# Side-chain changes in a minibinder against an ascidian glycolipid transfer protein domain

The target is a glycolipid transfer protein domain-containing protein from Ascidiacea.

Target sequence: MDRYLSAWDELIRFLNSMGKAFTFVSSDVVEKVGILREFRKSSNSEHYETVEKMIKFEKENNLINRQQAPSKTVTAYGSRTLLRLHRALKFLLILIGKLAHNEDEGKVSLMGYNAYHSSPMSKYHPWIVQKAVGLAVYMLPDRSTFIKKMCQDLTEQQIADTMGVCSESMDAVYEFTNALYSKYDVMEIP

Starting binder: EKWEKLYEKLIDKFYKNADKMSDDEKYDKAIKLIEVAYKYAQNGDDDEEEYLKLLDEIDEEDDDN

The predicted pose of the binder on its target:
Amino acid sequence: MDRYLSAWDELIRFLNSMGKAFTFVSSDVVEKVGILREFRKSSNSEHYETVEKMIKFEKENNLINRQQAPSKTVTAYGSRTLLRLHRALKFLLILIGKLAHNEDEGKVSLMGYNAYHSSPMSKYHPWIVQKAVGLAVYMLPDRSTFIKKMCQDLTEQQIADTMGVCSESMDAVYEFTNALYSKYDVMEIP
Amino acid sequence: EKWEKLYEKLIDKFYKNADKMSDDEKYDKAIKLIEVAYKYAQNGDDDEEEYLKLLDEIDEEDDDN
């Protein structure tokens, strides 16, 4: 769990580099990472050491679909919270891969659009939210501006190579986590 | 619903007028529209009057151009 959340701290930096249109997305991710860290600090922390332990614990205690918030400061249980991060991870890994390989005719807005609709996020969003994401990806900077914001000390090619490796590593994490949610039949939480 | 139709109208109007707007104008309008959708994602249908009010303010700004 803790390494998963530390990887998300780096992805939050990436989200912040996507421009002001994505500030609400990055804030939402920060909140969800915080929720999972609160469970890691809680009296139940042993049950949240790994993704698998968390899913098993919450399933056994009928918490997977619990609508009532765990507390005033924790708005959802861990398995639902991480599943939403998991869906966002697929969007980001696809987008980073497209940026690395200059896909979709080099058009970053098209990269963002195609990444969103290739990820599971779009399937769980109402049409209003889908339209807002379309607007946000439309406002994305061009590839060279985007890359320059990510790291000022590296060449464009060095950043592209790093993004390609990062996308592959994210895909491995995604597939492992996805297999766990499928194994316990908890993938279809809204 | 009335606010959902207005939202779709404003989105379509944004794309139709995109090449006529400055970057600052596009950014300001885009952020306002995204904020309404974010509020919907958080609060659902319970705040429909607020969404309509915010969208009417955006629509009135366009009429002043």

All structures and outcomes here are computed predictions, and none has been checked by experiment.

## Round 1: Tyr7→His, Leu33→Ile and Ala37→Arg

In the starting binder, our first parent, Tyr7 on helix 1 and Ala37 on helix 2 both touch target Ile128, while Leu33 on helix 2 meets target Leu135. There is reason to expect that changing all three makes binding far weaker.

The variant cannot be placed reliably on the target, so its contacts are unknown. A long, charged arginine may not fit where alanine sat, but the three effects cannot be separated.

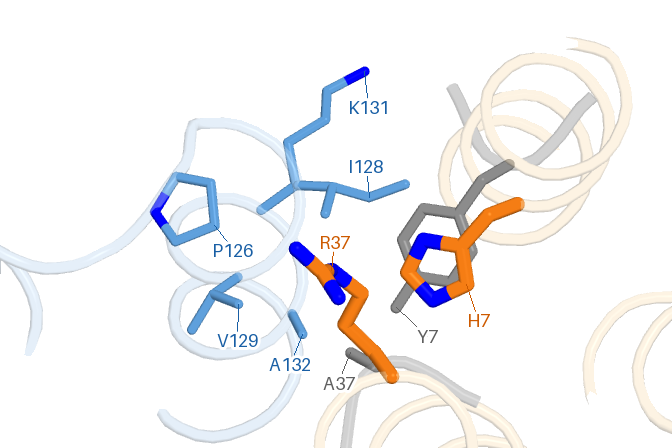
Ala37→Arg and Tyr7→His near target Pro126, Ile128 and Lys131, with old side chains gray, new ones orange and target residues blue. Throughout, dashed lines are the polar contacts of just the one model drawn; the description keeps to bonds found in a majority of the models.

## Round 2: Leu33→Asp

This change puts a carboxylate in place of the leucine resting against target Leu135. The binder with Asp33 is predicted to underperform the parent by a wide margin.

No dependable bound arrangement emerges. The likely cost is twofold: a hydrophobic contact disappears, and a charge must shed water beside a nonpolar partner.

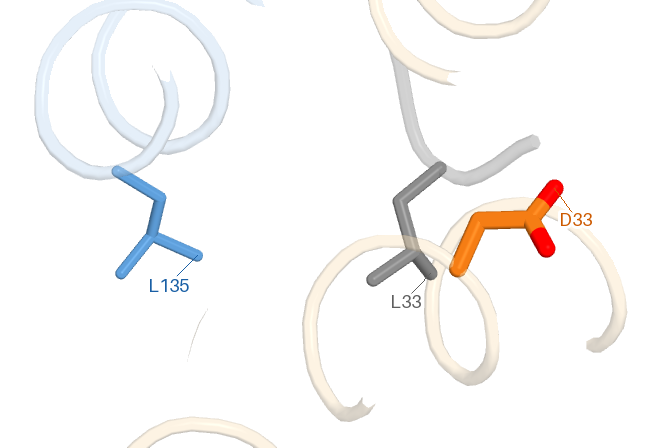
Leu33→Asp beside target Leu135.

## Round 3: Tyr51→Leu

Binder Tyr51 sits on helix 3 and has no lasting contact with the target. With leucine there, modelled binding stays essentially unchanged, and the parent is retained.

Leu51 is also off the interface. Elsewhere, binder Tyr27 picks up target Ala21, binder Tyr15 loses its hydrogen bond to the backbone of target Gly134, and binder Tyr40 leaves target Pro126. These shifts appear to have little net effect.

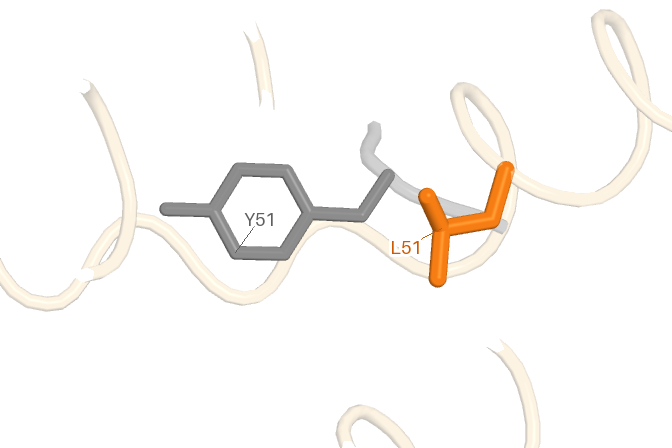
Tyr51→Leu, with the old binder overlaid on the new pose and no target residue near enough to draw.

## Round 4: Tyr40→Arg

The ring of Tyr40, on binder helix 2, lies against target Pro126 and Ile128. Predicted binding by the arginine variant trails that of the parent.

Arg40 finds no stable partner. These nonpolar target residues probably suit a flat ring better than a flexible side chain whose charged tip prefers water.

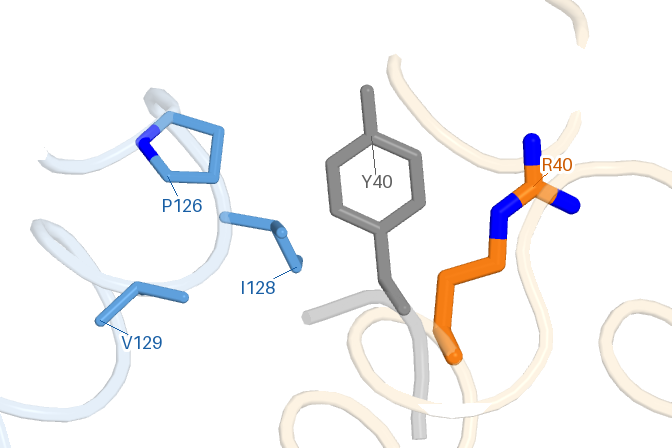
Tyr40→Arg near target Pro126, Ile128 and Val129.

## Round 5: Asp23→Phe

Asp23, on binder helix 2, makes no persistent target contact. There is reason to expect that phenylalanine here makes binding stronger, and this variant becomes the parent.

Phe23 reaches target Met139, and binder Tyr27 gains a hydrogen bond to the backbone of target Ala21. Aromatic rings pair well with methionine, so the gain plausibly comes from extending the hydrophobic interface.

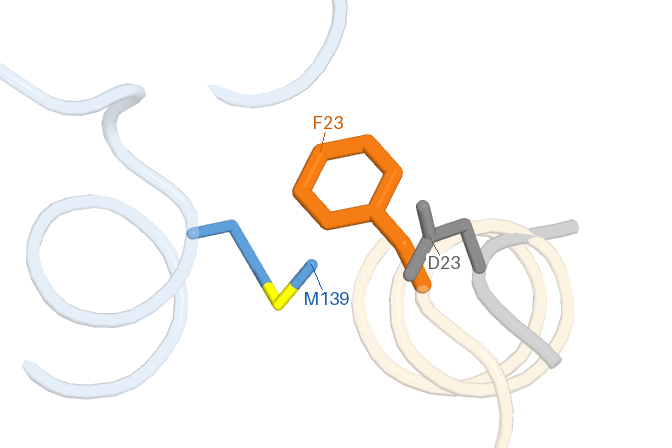
Asp23→Phe beside target Met139.

## Round 6: Glu4→Leu

Glu4, near the start of binder helix 1, leans on target Trp127. The binder with Leu4 is expected to underperform the parent.

Leucine still touches that tryptophan, so the contacts do not explain the loss. Glutamate may contribute through its charge, which is generally favorable near the N-terminus of a helix.

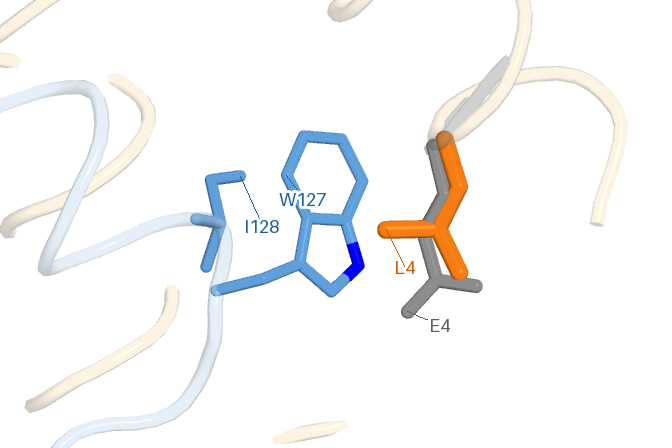
Glu4→Leu near target Trp127 and Ile128.

## Round 7: Tyr38→Phe

Tyr38 on binder helix 2 contacts target Phe24, and this change removes only its hydroxyl. Relative to the parent, computed binding deteriorates.

Phe38 keeps the contact with target Phe24. The hydroxyl therefore seems useful, perhaps by suiting a partly exposed site, although no hydrogen bond from it to the target is seen.

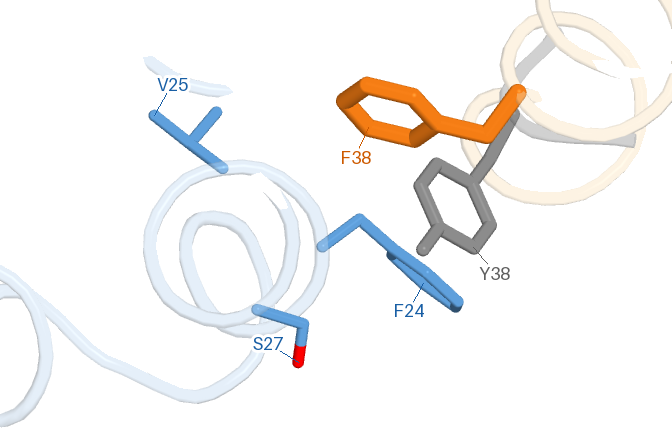
Tyr38→Phe near target Phe24, Val25 and Ser27.

## Round 8: Lys26→Glu, Ala30→Val and Tyr40→Phe

All three positions are on binder helix 2. Lys26 contacts target Met139, Ala30 grazes target Leu135 and Met139, and Tyr40 covers target Pro126 and Ile128. Predicted binding by this variant falls far behind that of the parent.

The complex is too uncertain for contacts to be read. Valine could crowd the alanine's space and is less comfortable in a helix, but the charge reversal or the lost hydroxyl could also be responsible.

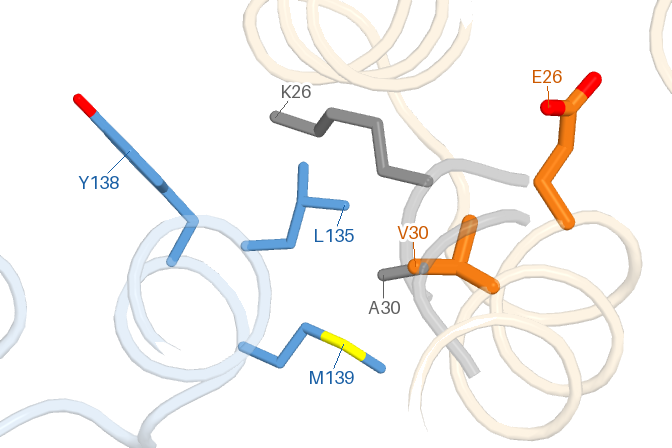
Ala30→Val and Lys26→Glu near target Leu135, Tyr138 and Met139.

## Round 9: Ala30→Trp

Here binder Ala30, in light contact with target Leu135 and Met139, is changed alone. There is reason to expect that tryptophan makes binding much weaker.

The variant has no well-defined position on the target. A reasonable inference is that position 30 has little room, so a large ring holds the surfaces apart or disturbs the binder's fold. A light contact need not mean there is a cavity to fill.

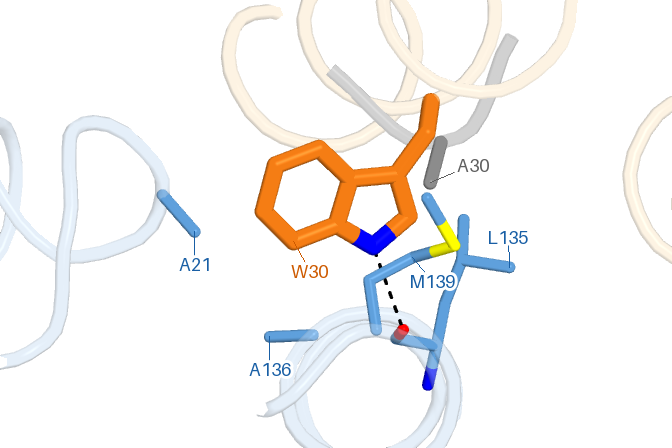
Ala30→Trp among target Ala21, Leu135, Ala136 and Met139.

## Round 10: Glu4→Gly

This change removes the binder side chain at position 4, which rests on target Trp127. The binder with Gly4 is predicted to bind less well than the parent.

Glycine only brushes target Trp127 and Ile128. Reduced contact and a floppier helix may contribute, though the missing carboxylate is what this variant shares with the leucine one.

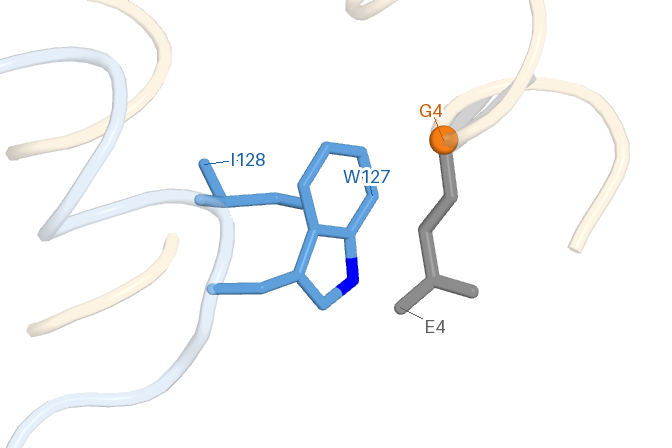
Glu4→Gly near target Trp127 and Ile128.

## Round 11: Tyr27→Glu

In the parent, Tyr27 on helix 2 hydrogen-bonds to the backbone of target Lys20 and Ala21, and lies against target Lys20 and Met139. With glutamate there, modelled binding improves, so Glu27 is carried forward alongside Phe23.

Glu27 retains only the contact with target Lys20. Binder Glu4 gains target Ile128, while binder Ile31 loses target Ala21. The contacts alone do not account for the improvement. Attraction between the new carboxylate and the lysine is plausible, although no salt bridge is seen.

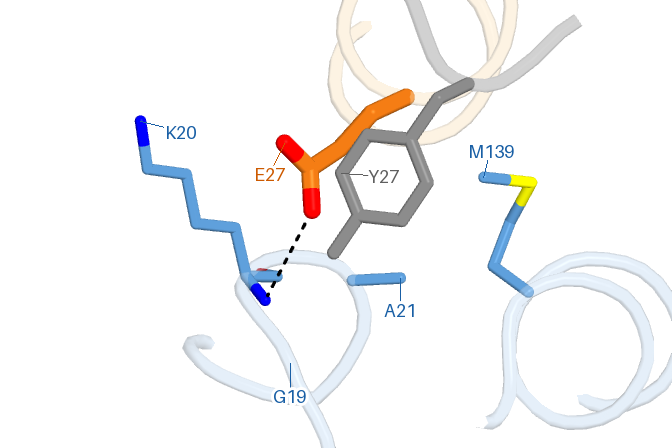
Tyr27→Glu near target Gly19, Lys20, Ala21 and Met139.

## Round 12: Tyr7→Phe, Glu8→Gln and Ile11→Val

Along binder helix 1, Tyr7 touches target Ile128, Glu8 touches target Trp127, and Ile11 touches target Lys131 and Leu135. Predicted binding by the triple variant surpasses that of the parent, and all three changes are kept.

Phe7 now spans target Trp127, Ile128 and Lys131. Gln8 stays on target Trp127, Val11 only skims target Leu135, and binder Ala18 gains target Tyr138. A less polar ring and a smaller neighbor may let the helix settle more favorably, but no single change can be credited.

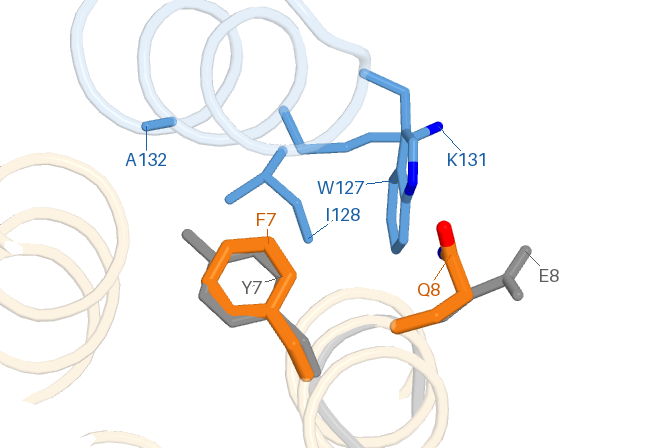
Tyr7→Phe and Glu8→Gln near target Trp127, Ile128, Lys131 and Ala132.

## Round 13: Tyr51→Leu

The helix 3 change from round 3 is now made in the current parent, where Tyr51 still lies off the interface. There is reason to expect that it makes binding weaker this time.

Leu51 does not engage the target either. Binder Phe7 loses target Trp127 and Lys131, and binder Tyr15 loses its hydrogen bond to the backbone of target Leu135. In exchange, binder Gln8 hydrogen-bonds to target Lys131 and binder Ala30 meets target Met139. Position 51 may influence how the binding helices sit, with consequences that depend on the surrounding sequence.

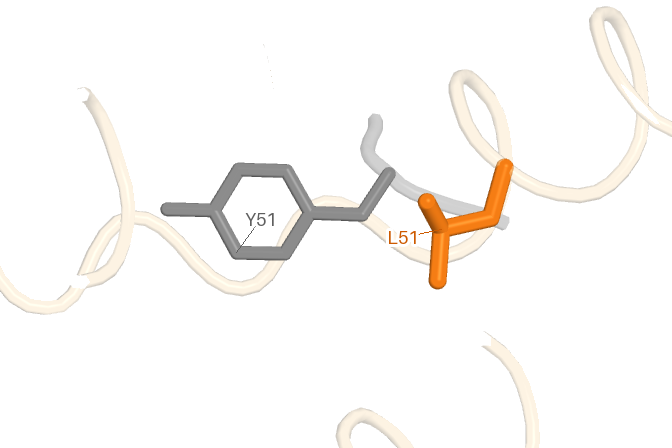
Tyr51→Leu, with the old binder superposed on the new pose and no target residue within drawing range.

## Round 14: Tyr38→Met

This change swaps the binder ring beside target Phe24 for a flexible thioether. The binder with Met38 is expected to underperform the parent.

Methionine still reaches target Phe24. Binder Gln8 trades target Trp127 for a hydrogen bond to target Lys131, binder Ile31 gains target Ala21, and binder Tyr40 loses target Pro126. Together with round 7, this suggests that a hydrophobic contact alone does not replace tyrosine's hydroxyl-bearing ring.

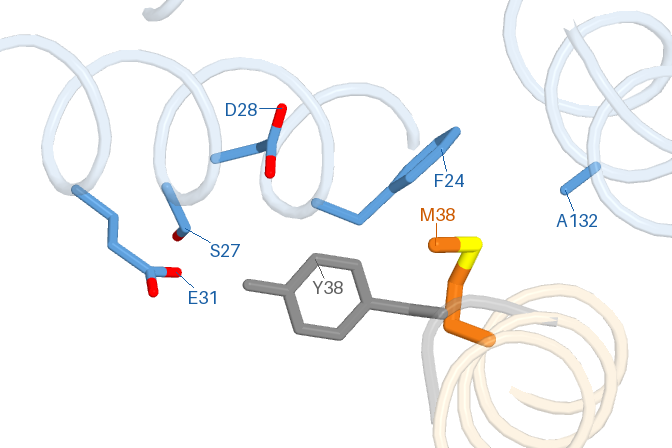
Tyr38→Met near target Phe24, Ser27, Asp28 and Ala132.

## Round 15: Gln8→Ala, Ile31→Glu and Leu33→Ser

Binder Gln8 on helix 1 contacts target Trp127, while Ile31 and Leu33 on helix 2 contact target Lys20 and Leu135, respectively. Relative to the parent, computed binding deteriorates sharply.

There is no trustworthy complex to inspect. Ser33 is a natural suspect, since aspartate alone at that position also brings a large predicted loss, but the other two changes remove contact surface as well.

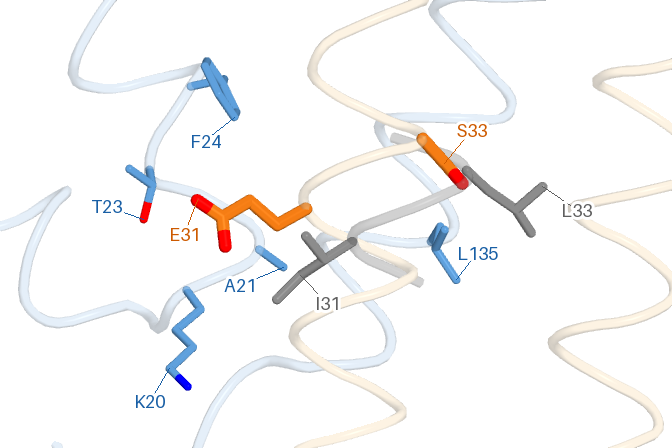
Ile31→Glu and Leu33→Ser near target Lys20, Ala21, Phe24 and Leu135.

## Round 16: Glu60→Lys

This change reverses a charge on binder helix 3, where Glu60 has no sustained target contact. Predicted binding by the variant resembles that of the parent, which stays in place.

Lys60 also remains clear of the target, which probably explains why either charge is tolerated.

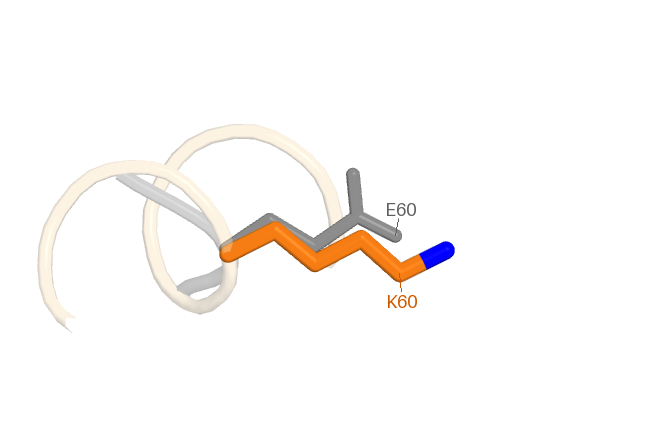
Glu60→Lys, with no target residue close enough to show.

## Round 17: Glu4→Ala

In the current parent, Glu4 touches both target Trp127 and Ile128. There is reason to expect that alanine makes binding far weaker.

Ala4 holds on to target Trp127 but loses target Ile128. Alanine favors helices, so flexibility cannot explain all the losses at this position, and leucine shows that bulk is not enough. Glutamate's combination of length and charge seems the likelier requirement.

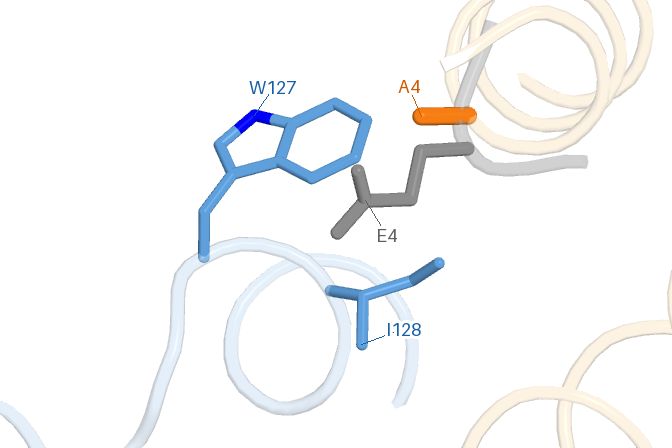
Glu4→Ala near target Trp127 and Ile128.

## Round 18: Glu4→Ile, Tyr15→Met and Glu35→Asn

On binder helix 1, Glu4 contacts target Trp127 and Ile128, while Tyr15 lies against target Leu135 and Tyr138 and hydrogen-bonds to the backbone of target Gly134 and Leu135. Glu35 on binder helix 2 touches target Phe24. The binder with all three changes is predicted to fall well short of the parent.

Ile4 keeps only target Trp127, Met15 has just glancing contacts and no hydrogen bonds, and Asn35 disengages. Binder Val11 and Ala30 gain firmer contact with target Leu135 and Met139, respectively, apparently without compensating. Losing Tyr15 looks costly, but replacing Glu4 is unfavorable by itself in other rounds, so the blame cannot be assigned.

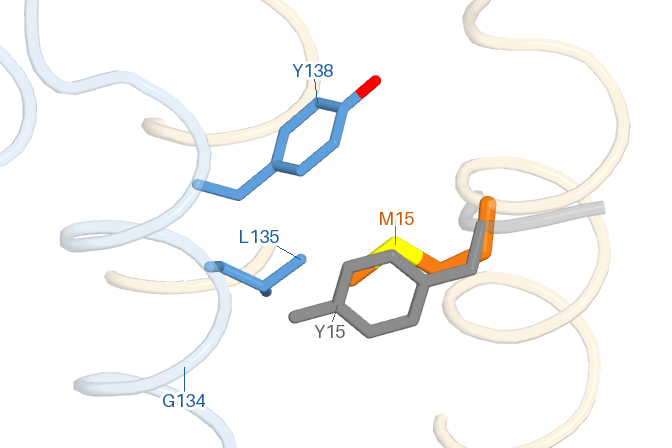
Tyr15→Met near target Gly134, Leu135 and Tyr138.

## The resulting design

The best design overall is the one from round 12, carrying Tyr7→Phe, Glu8→Gln, Ile11→Val, Asp23→Phe and Tyr27→Glu. It is predicted to bind far better than the starting binder, and its interface is modelled with confidence.

Final binder: EKWEKLFQKLVDKFYKNADKMSFDEKEDKAIKLIEVAYKYAQNGDDDEEEYLKLLDEIDEEDDDN

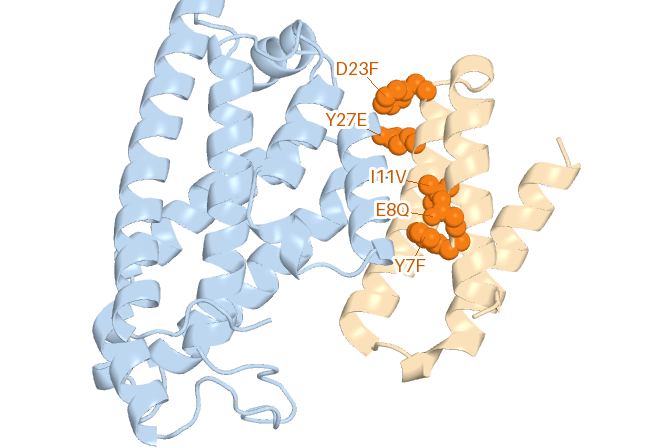
The whole final complex, with the target pale blue, the binder pale orange and side chains that differ from the start as orange spheres.

## What this target wants from a binder

The predictions favor two helices presenting a largely hydrophobic face. Around target Trp127 and Ile128, that means binder Trp3, Glu4, Phe7, Gln8, Ala37 and Tyr40, with Phe7 and Gln8 supported only as a set with Val11. Target Leu135 and Tyr138 take the rings of binder Phe14 and Tyr15, the latter adding hydrogen bonds to the target backbone, with nonpolar Leu33 and Ala18 alongside. Binder Ile34 bridges target Ala21, Phe24, Ala132, Leu135 and Ala136 and looks central, though it is never varied.

Around that core, the predictions favor an aromatic ring at binder position 23 against target Met139, glutamate at 27 near target Lys20, and tyrosine at 38 beside target Phe24. Binder Lys26, Ile31 and Glu35 back up those three sites, respectively.

On the binder, the predictions argue against bulk at position 30, a charged or probably any polar residue at 33, arginine at 40, and every tested replacement for Glu4 or Tyr38. Away from the interface, position 60 tolerates a charge reversal, but Tyr51 is best kept even though it makes no lasting contact with the target.